A minibinder against prephenate dehydratase

An isoleucine on the side of a helix is the landmark of this site on prephenate dehydratase from the Cyanobacteriota/Melainabacteria group. Near it lie a leucine, a second isoleucine and a loop phenylalanine, forming a nonpolar patch with charged residues at its rim. The structures and binding effects described here may be plausible, but all are computed and none is measured.

Target sequence: MAEDSALKIGYQGAPGAFSHRAVKIFAEQINRLDEVVPVSCKTFEEVFNRILSGECSHGVIPLENSSVGSIVANYDLLWKNQAIQIVAEIYLPIHHNLIGFSDTDLSKLTEIYSHPVALDQCRSFLKEFGEAKAVTYWDTGAAVFHVKETGERTYAAIAGQFAAEETGLTILRANIEDFSGNRTRFGVITLVNGENPASPAAPVKISCVVEIAHQPGALANLLRNLAILGVNLTKIESRPIPETPWHYRFFLDIEVPFDEIVPAVATTVGRLSEAHKILGCYKPWQEAE

Starting binder, 63 residues: RKVEVSDFTEADYFGLKKLLVEDHGMTEEAVDRMRRAGKLDKMLLSYPPDILELVERKAKENQ

Backbone model:
Amino acid sequence: MAEDSALKIGYQGAPGAFSHRAVKIFAEQINRLDEVVPVSCKTFEEVFNRILSGECSHGVIPLENSSVGSIVANYDLLWKNQAIQIVAEIYLPIHHNLIGFSDTDLSKLTEIYSHPVALDQCRSFLKEFGEAKAVTYWDTGAAVFHVKETGERTYAAIAGQFAAEETGLTILRANIEDFSGNRTRFGVITLVNGENPASPAAPVKISCVVEIAHQPGALANLLRNLAILGVNLTKIESRPIPETPWHYRFFLDIEVPFDEIVPAVATTVGRLSEAHKILGCYKPWQEAE
Amino acid sequence: RKVEVSDFTEADYFGLKKLLVEDHGMTEEAVDRMRRAGKLDKMLLSYPPDILELVERKAKENQ
């Protein structure tokens, strides 16, 4: 294996997690699936730190989920780490499956392991197994590995299909989530000074964070000036700034149709905000038809 | 009646160019290239009436 040419991509979670799947999707999109080395991290901060240290070339982080909302911790890390940018986005459908050994008798289940969020998303299904105890675990992929390691045929886990593939365990019940439309948006992140000097051609998405003064019409003025540029917002979310009362931080995603407008968005955002960061400029995710 | 590209005048293009250069930091060359490619037409067609009115007012500032 060539150490300096390896595609090491950090993600938070255990092997088989949805973030791990997103790493593989990104590697496939850049035609480097056979080179990728996914690096499991315990925390989001570790994903960022491995990029900063040079151990990983990229990271994959969740930005938002349709049932949970924005992952604010990752927006804070993007704000804090000026050397890191988003270079791609991935939307991944979140489907939960009941996973265990192929010879598992569902009527004899005693414990069902998963991350608290996944358990909450499978509430109706879990009521059918009222005698089985829902047991919280730190990660959905790790929960599947736990079941495998115990050898217990009275245990199962809830995770994505990729976790079953990674462990060789069996999907006992597919798609047990309460709502079928759940999706997570992931950002692929890297160092700003990477060897890829050119931004992608429009249409692109620009992600940014801006801080707006507490003044009448300040946000409206920014939005009006963005409208003059002919761009559309696909995300606008406000957050209070604890240390600076009456100032707000806004997370914006802006679809930009023309290459010539791309630098003008940054100029406009900078002119009309007290502080800002361009988090990245990348191709919008395109669904397969 | 819907607004069409044929409804836009040289003043509309001048006003939009002035806005983009002065207020948004674009170069005249970039805006001229956008016009030749029909991109300014798409922007003008997309504007609500109050923004189009602003563009027209911007054209008159040097009159």

In the starting model, binder H24 on helix 1 lies against target N225, the landmark I228 and L229. Binder M26, M34 and M43 share the stretch around target F258, E260 and I261, while binder Y47, I51 and L54 gather near target A227 and I228. Swaps always refer to the binder. Each round is compared with the baseline, the best design up to that point.

Round 1 introduces D23Q/H24T/M26Y/I51E, and the predicted interaction weakens sharply. In the baseline, binder D23 makes a backbone-mediated hydrogen bond with target R271, H24 hydrogen-bonds to target T268, M26 covers target E260, I261 and A264, and I51 meets target A227. The variant cannot be placed reliably, so its contacts are unknown. Shortening position 24 and charging a nonpolar contact at 51 could both hurt, but the swaps cannot be separated.

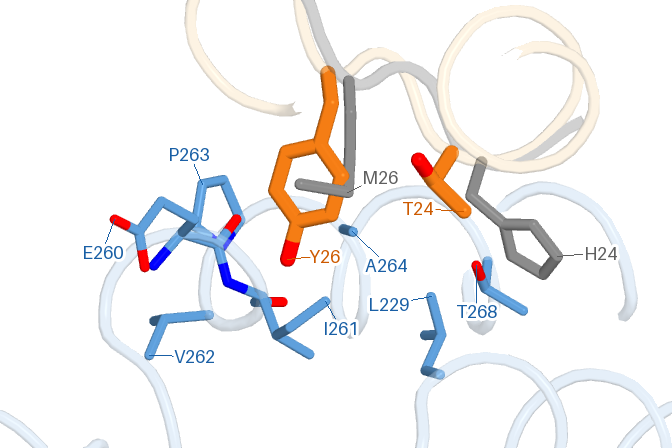
H24T and M26Y laid onto the baseline pose near target L229, I261, A264 and T268, with old side chains gray, new ones orange and target residues blue. These views use one predicted model apiece and draw its polar contacts as dashes; the text goes by what most predictions agree on, which may be fewer bonds.

In round 2, the binder bearing M43Q is predicted to underperform the baseline. The methionine on helix 3 rests against target L229, F258 and I261. Glutamine gives up those contacts and hydrogen-bonds to the backbone of target I228, which apparently does not repay the lost nonpolar cover.

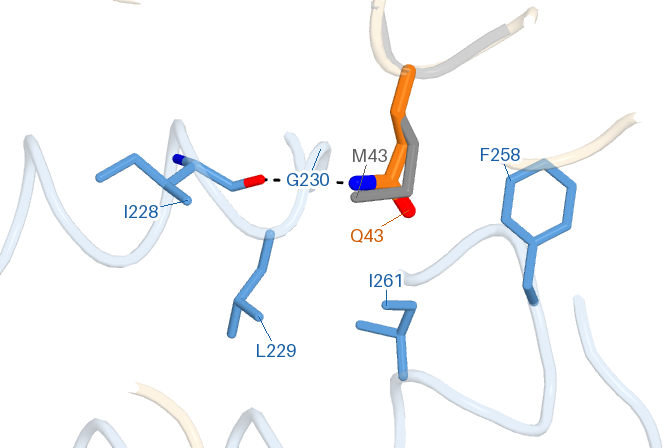
M43Q with target I228, L229, F258 and I261.

Round 3 tries K39R, which may make the binder less potent, going by the prediction. Arginine, like lysine, leans on target F258 and forms a salt bridge with target E260. Elsewhere, binder L19 gains contact with target I228 and binder M43 loses F258. The bulkier head group may disturb its neighbours, though its own contacts do not explain the drop.

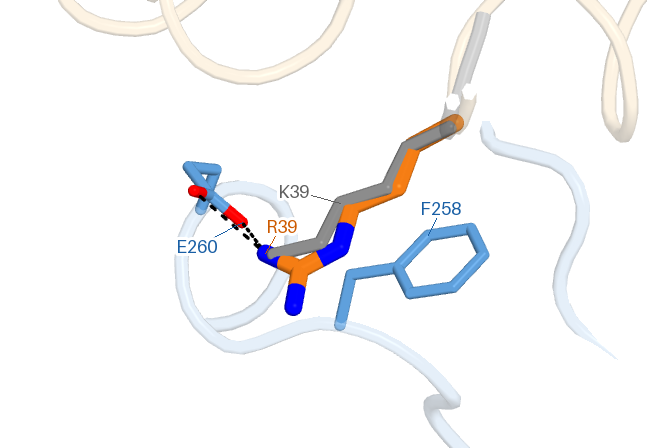
K39R with target F258 and E260.

Once round 4 brings in L19F/K39Q/M43K/L54I, modelled binding falls steeply. Binder L19 originally grazes target I228 and L54 sits against it, and no dependable pose emerges for their replacements. Glutamine at 39 cannot form the salt bridge with target E260, and lysine at 43 would bring charge to the nonpolar patch. Either could contribute.

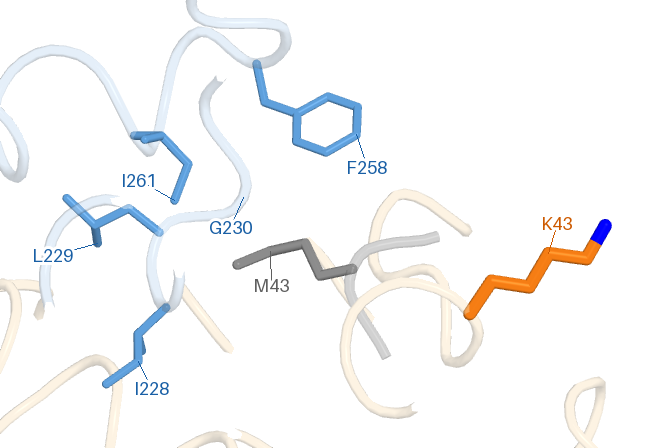
M43K laid onto the baseline pose beside target L229, F258 and I261.

The round 5 binder, bearing H24F, outperforms the baseline in the prediction. Phenylalanine keeps histidine's contacts with target N225, I228 and L229 but cannot hydrogen-bond to target T268. Binder L19 settles against I228, and binder D23 loses its bond to target R271. A fully nonpolar ring probably suits the isoleucine and leucine well enough to outweigh both lost bonds. H24F is carried forward.

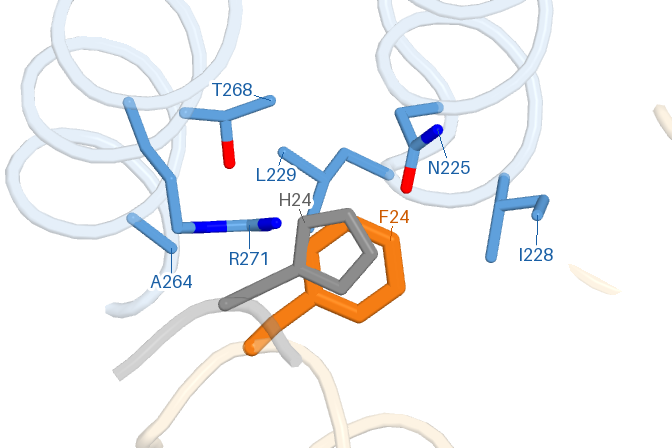
H24F with target N225, I228, L229 and T268.

Round 6 combines D23V/M26L/A30N/K39M and is expected to leave the binder much less potent. Binder V23, like the aspartate, only brushes target R271, while N30 meets target E260 more fully than alanine does. Leucine at 26 hardly reaches E260, I261 and A264, and methionine at 39 keeps target F258 but loses the salt bridge. Binder K42, I51 and L54 also lose contacts, suggesting a loosening across the interface that cannot be assigned to one swap.

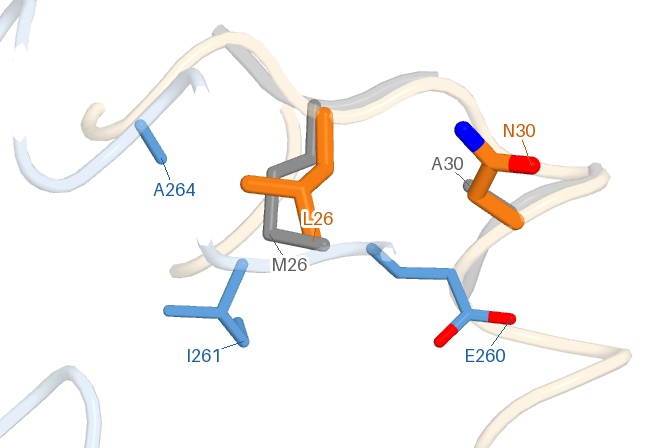
M26L and A30N with target E260, I261 and A264.

With F24M/M34K/M43W/S46T in round 7, the computed interaction becomes far weaker. The model finds no convincing arrangement for this variant. It loses the ring at 24, puts a charge where binder M34 covers target F258, E260 and I261, and adds bulk where binder M43 meets target L229. Binder S46 has no lasting contact to lose. Any of the first three swaps could plausibly spoil the fit.

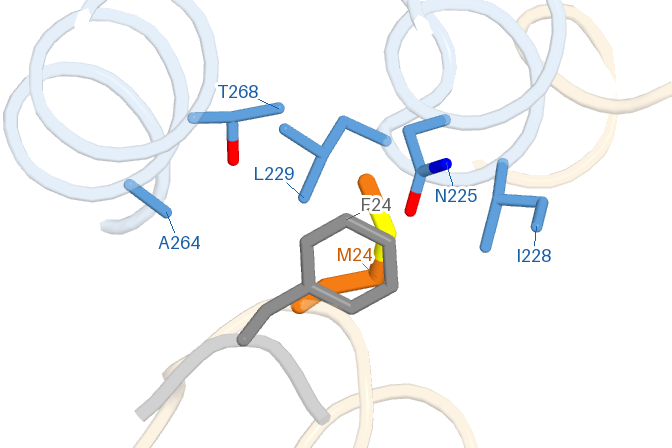
F24M laid onto the baseline pose beside target N225, I228 and L229.

In round 8, the binder bearing S46P is predicted to fall far short of the baseline. Neither serine nor proline holds a contact with the target, so the contacts offer no explanation. Proline lacks a backbone amide hydrogen and restricts the chain, so it may distort helix 3 and the loop that follows.

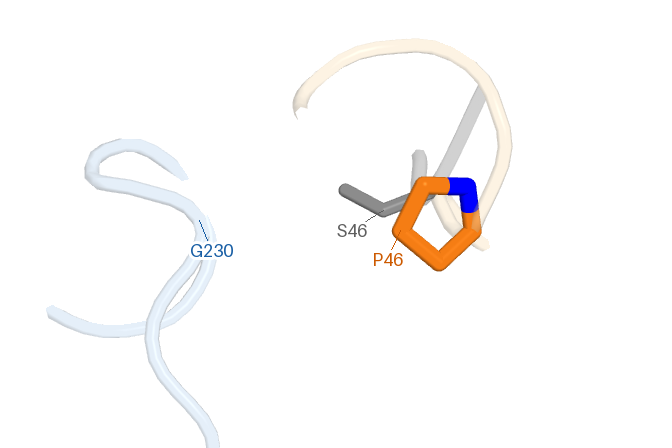
S46P near target G230.

Round 9 makes R33D/M34E/Y47E/L54F, with a large predicted loss of potency. In the baseline, binder R33 skims target E260, M34 touches it, and Y47 both rests on target I228 and hydrogen-bonds to its backbone. The variant's position is too uncertain to read contacts from. New acids at 33 and 34 may repel E260, while the swaps at 47 and 54 alter the cover over I228.

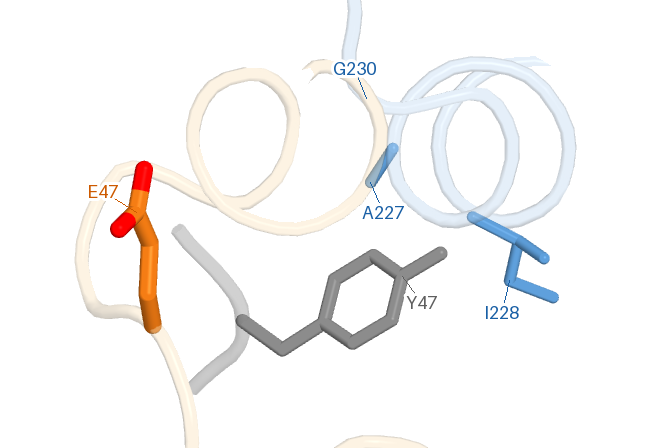
Y47E laid onto the baseline pose beside target A227, I228 and G230.

When round 10 returns to K39R, now alongside F24, the predicted interaction weakens. Arginine again keeps the contact with target F258 and the salt bridge with target E260, but this time binder L54 loses target I228. Lysine is thus favored in both backgrounds, for reasons the local contacts leave open.

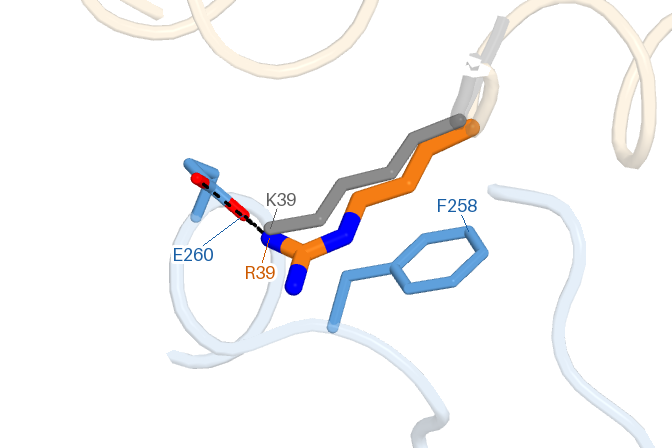
K39R with target F258 and E260.

The round 11 binder, bearing F24W/R33K/K42Y/D50N, does much worse than the baseline in the model. Tryptophan keeps the ring's contacts, adds target A264 and hydrogen-bonds to target T268, and binder Y42 reaches target P257 as well as F258. However, K33 drifts from target E260, and N50 loses the aspartate's salt bridge with target R224. Binder M26 also comes off I261 and A264, and L19 off I228. The larger ring may crowd out its neighbours, although it is never tested alone.

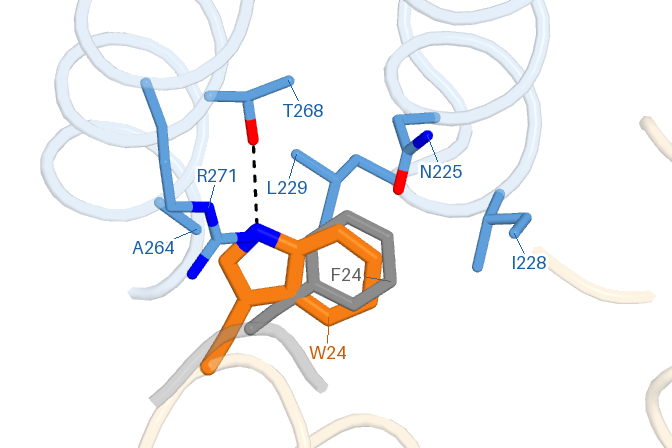
F24W with target N225, I228, L229, A264 and T268.

Round 12 isolates K42Y, which is expected to leave the binder about equally potent. Tyrosine lies against target F258 as lysine does, while binder L54 slips off target I228. A ring and a long aliphatic stem seem to serve similarly here, so this swap by itself is unlikely to explain round 11. The baseline keeps K42.

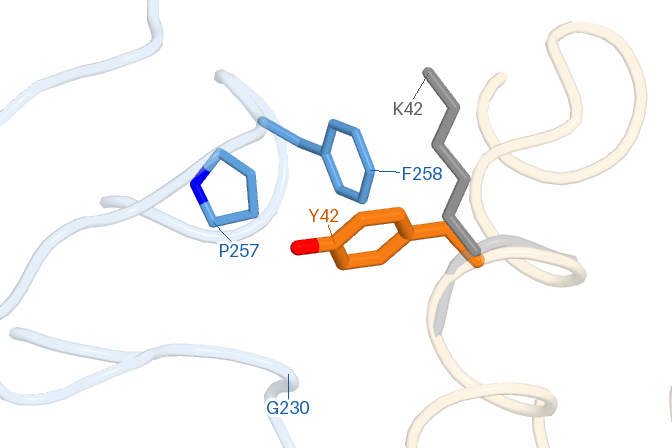
K42Y with target G230, P257 and F258.

Once F14E/A30D/L45E/Y47L is introduced in round 13, the predicted interaction strengthens. Binder positions 14 and 45 have no stable target contact before or after. D30 comes up against target E260, an unlikely source of gain given their like charges. L47 gives up tyrosine's hydrogen bond and only grazes target A227, I228 and G230.

Around these swaps, binder L54 gains target R224, V55 gains I228, and D23 recovers its bond to target R271. Binder L19 leaves I228, and D50 loses its salt bridge with R224. The smaller residue at 47 may let helix 4 settle differently, but the gain belongs to the set, and all four swaps are carried forward.

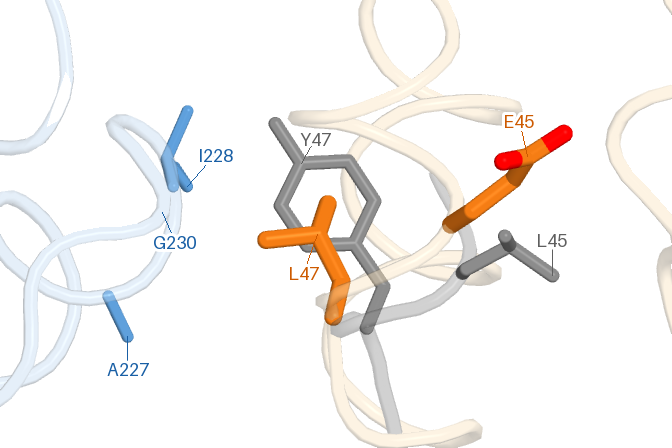
Y47L and L45E with target A227, I228 and G230.

In round 14, the binder bearing F24M/M26F/D30W/I51M is predicted to trail the baseline badly. No trustworthy complex results. The swaps remove the ring at 24, put bulky aromatics at 26 and 30 beside target E260, and replace the branched isoleucine that meets target A227 and I228. Staying nonpolar is apparently not enough, and shape probably matters too.

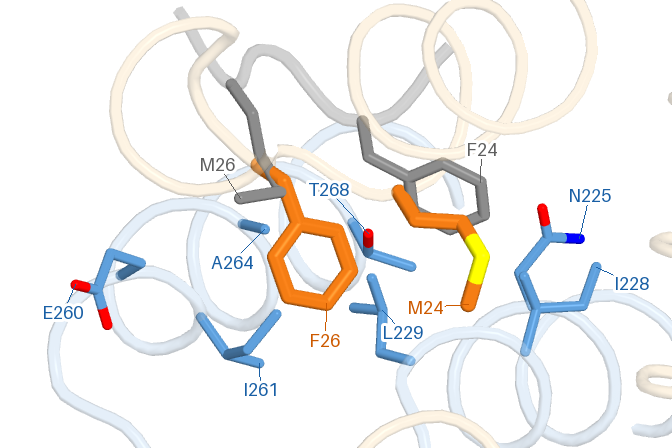
F24M and M26F laid onto the baseline pose beside target I228, L229, I261 and A264.

The best design overall comes from round 13 and carries F14E/H24F/A30D/L45E/Y47L. It is predicted to bind far better than the start, with a confidently modelled interface in which binder R33 also forms a salt bridge with target E260 and binder K58 reaches target I228.

Final binder: RKVEVSDFTEADYEGLKKLLVEDFGMTEEDVDRMRRAGKLDKMLESLPPDILELVERKAKENQ

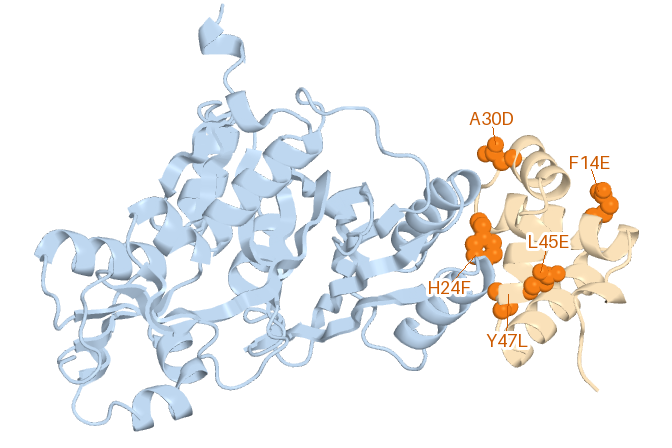
The whole final complex, with the target pale blue, the binder pale orange and side chains that differ from the start as orange spheres.

The predictions favor a binder that surrounds target I228 and L229 with nonpolar groups: phenylalanine at 24, methionine at 43, aliphatic residues at 51, 54 and 55, and the stem of K58. Around target F258, E260 and I261, the best design keeps flexible methionines at 26 and 34, with R33 and K39 answering the negative charge. Lysine is preferred to arginine at 39, while 42 accepts lysine or tyrosine.

The single swaps argue against glutamine at 43, proline at 46, and trading nonpolar contact for a hydrogen bond. The combined swaps suggest, less firmly, avoiding charge over the nonpolar patch, acids at 33 and 34, and larger rings at 24 and 26.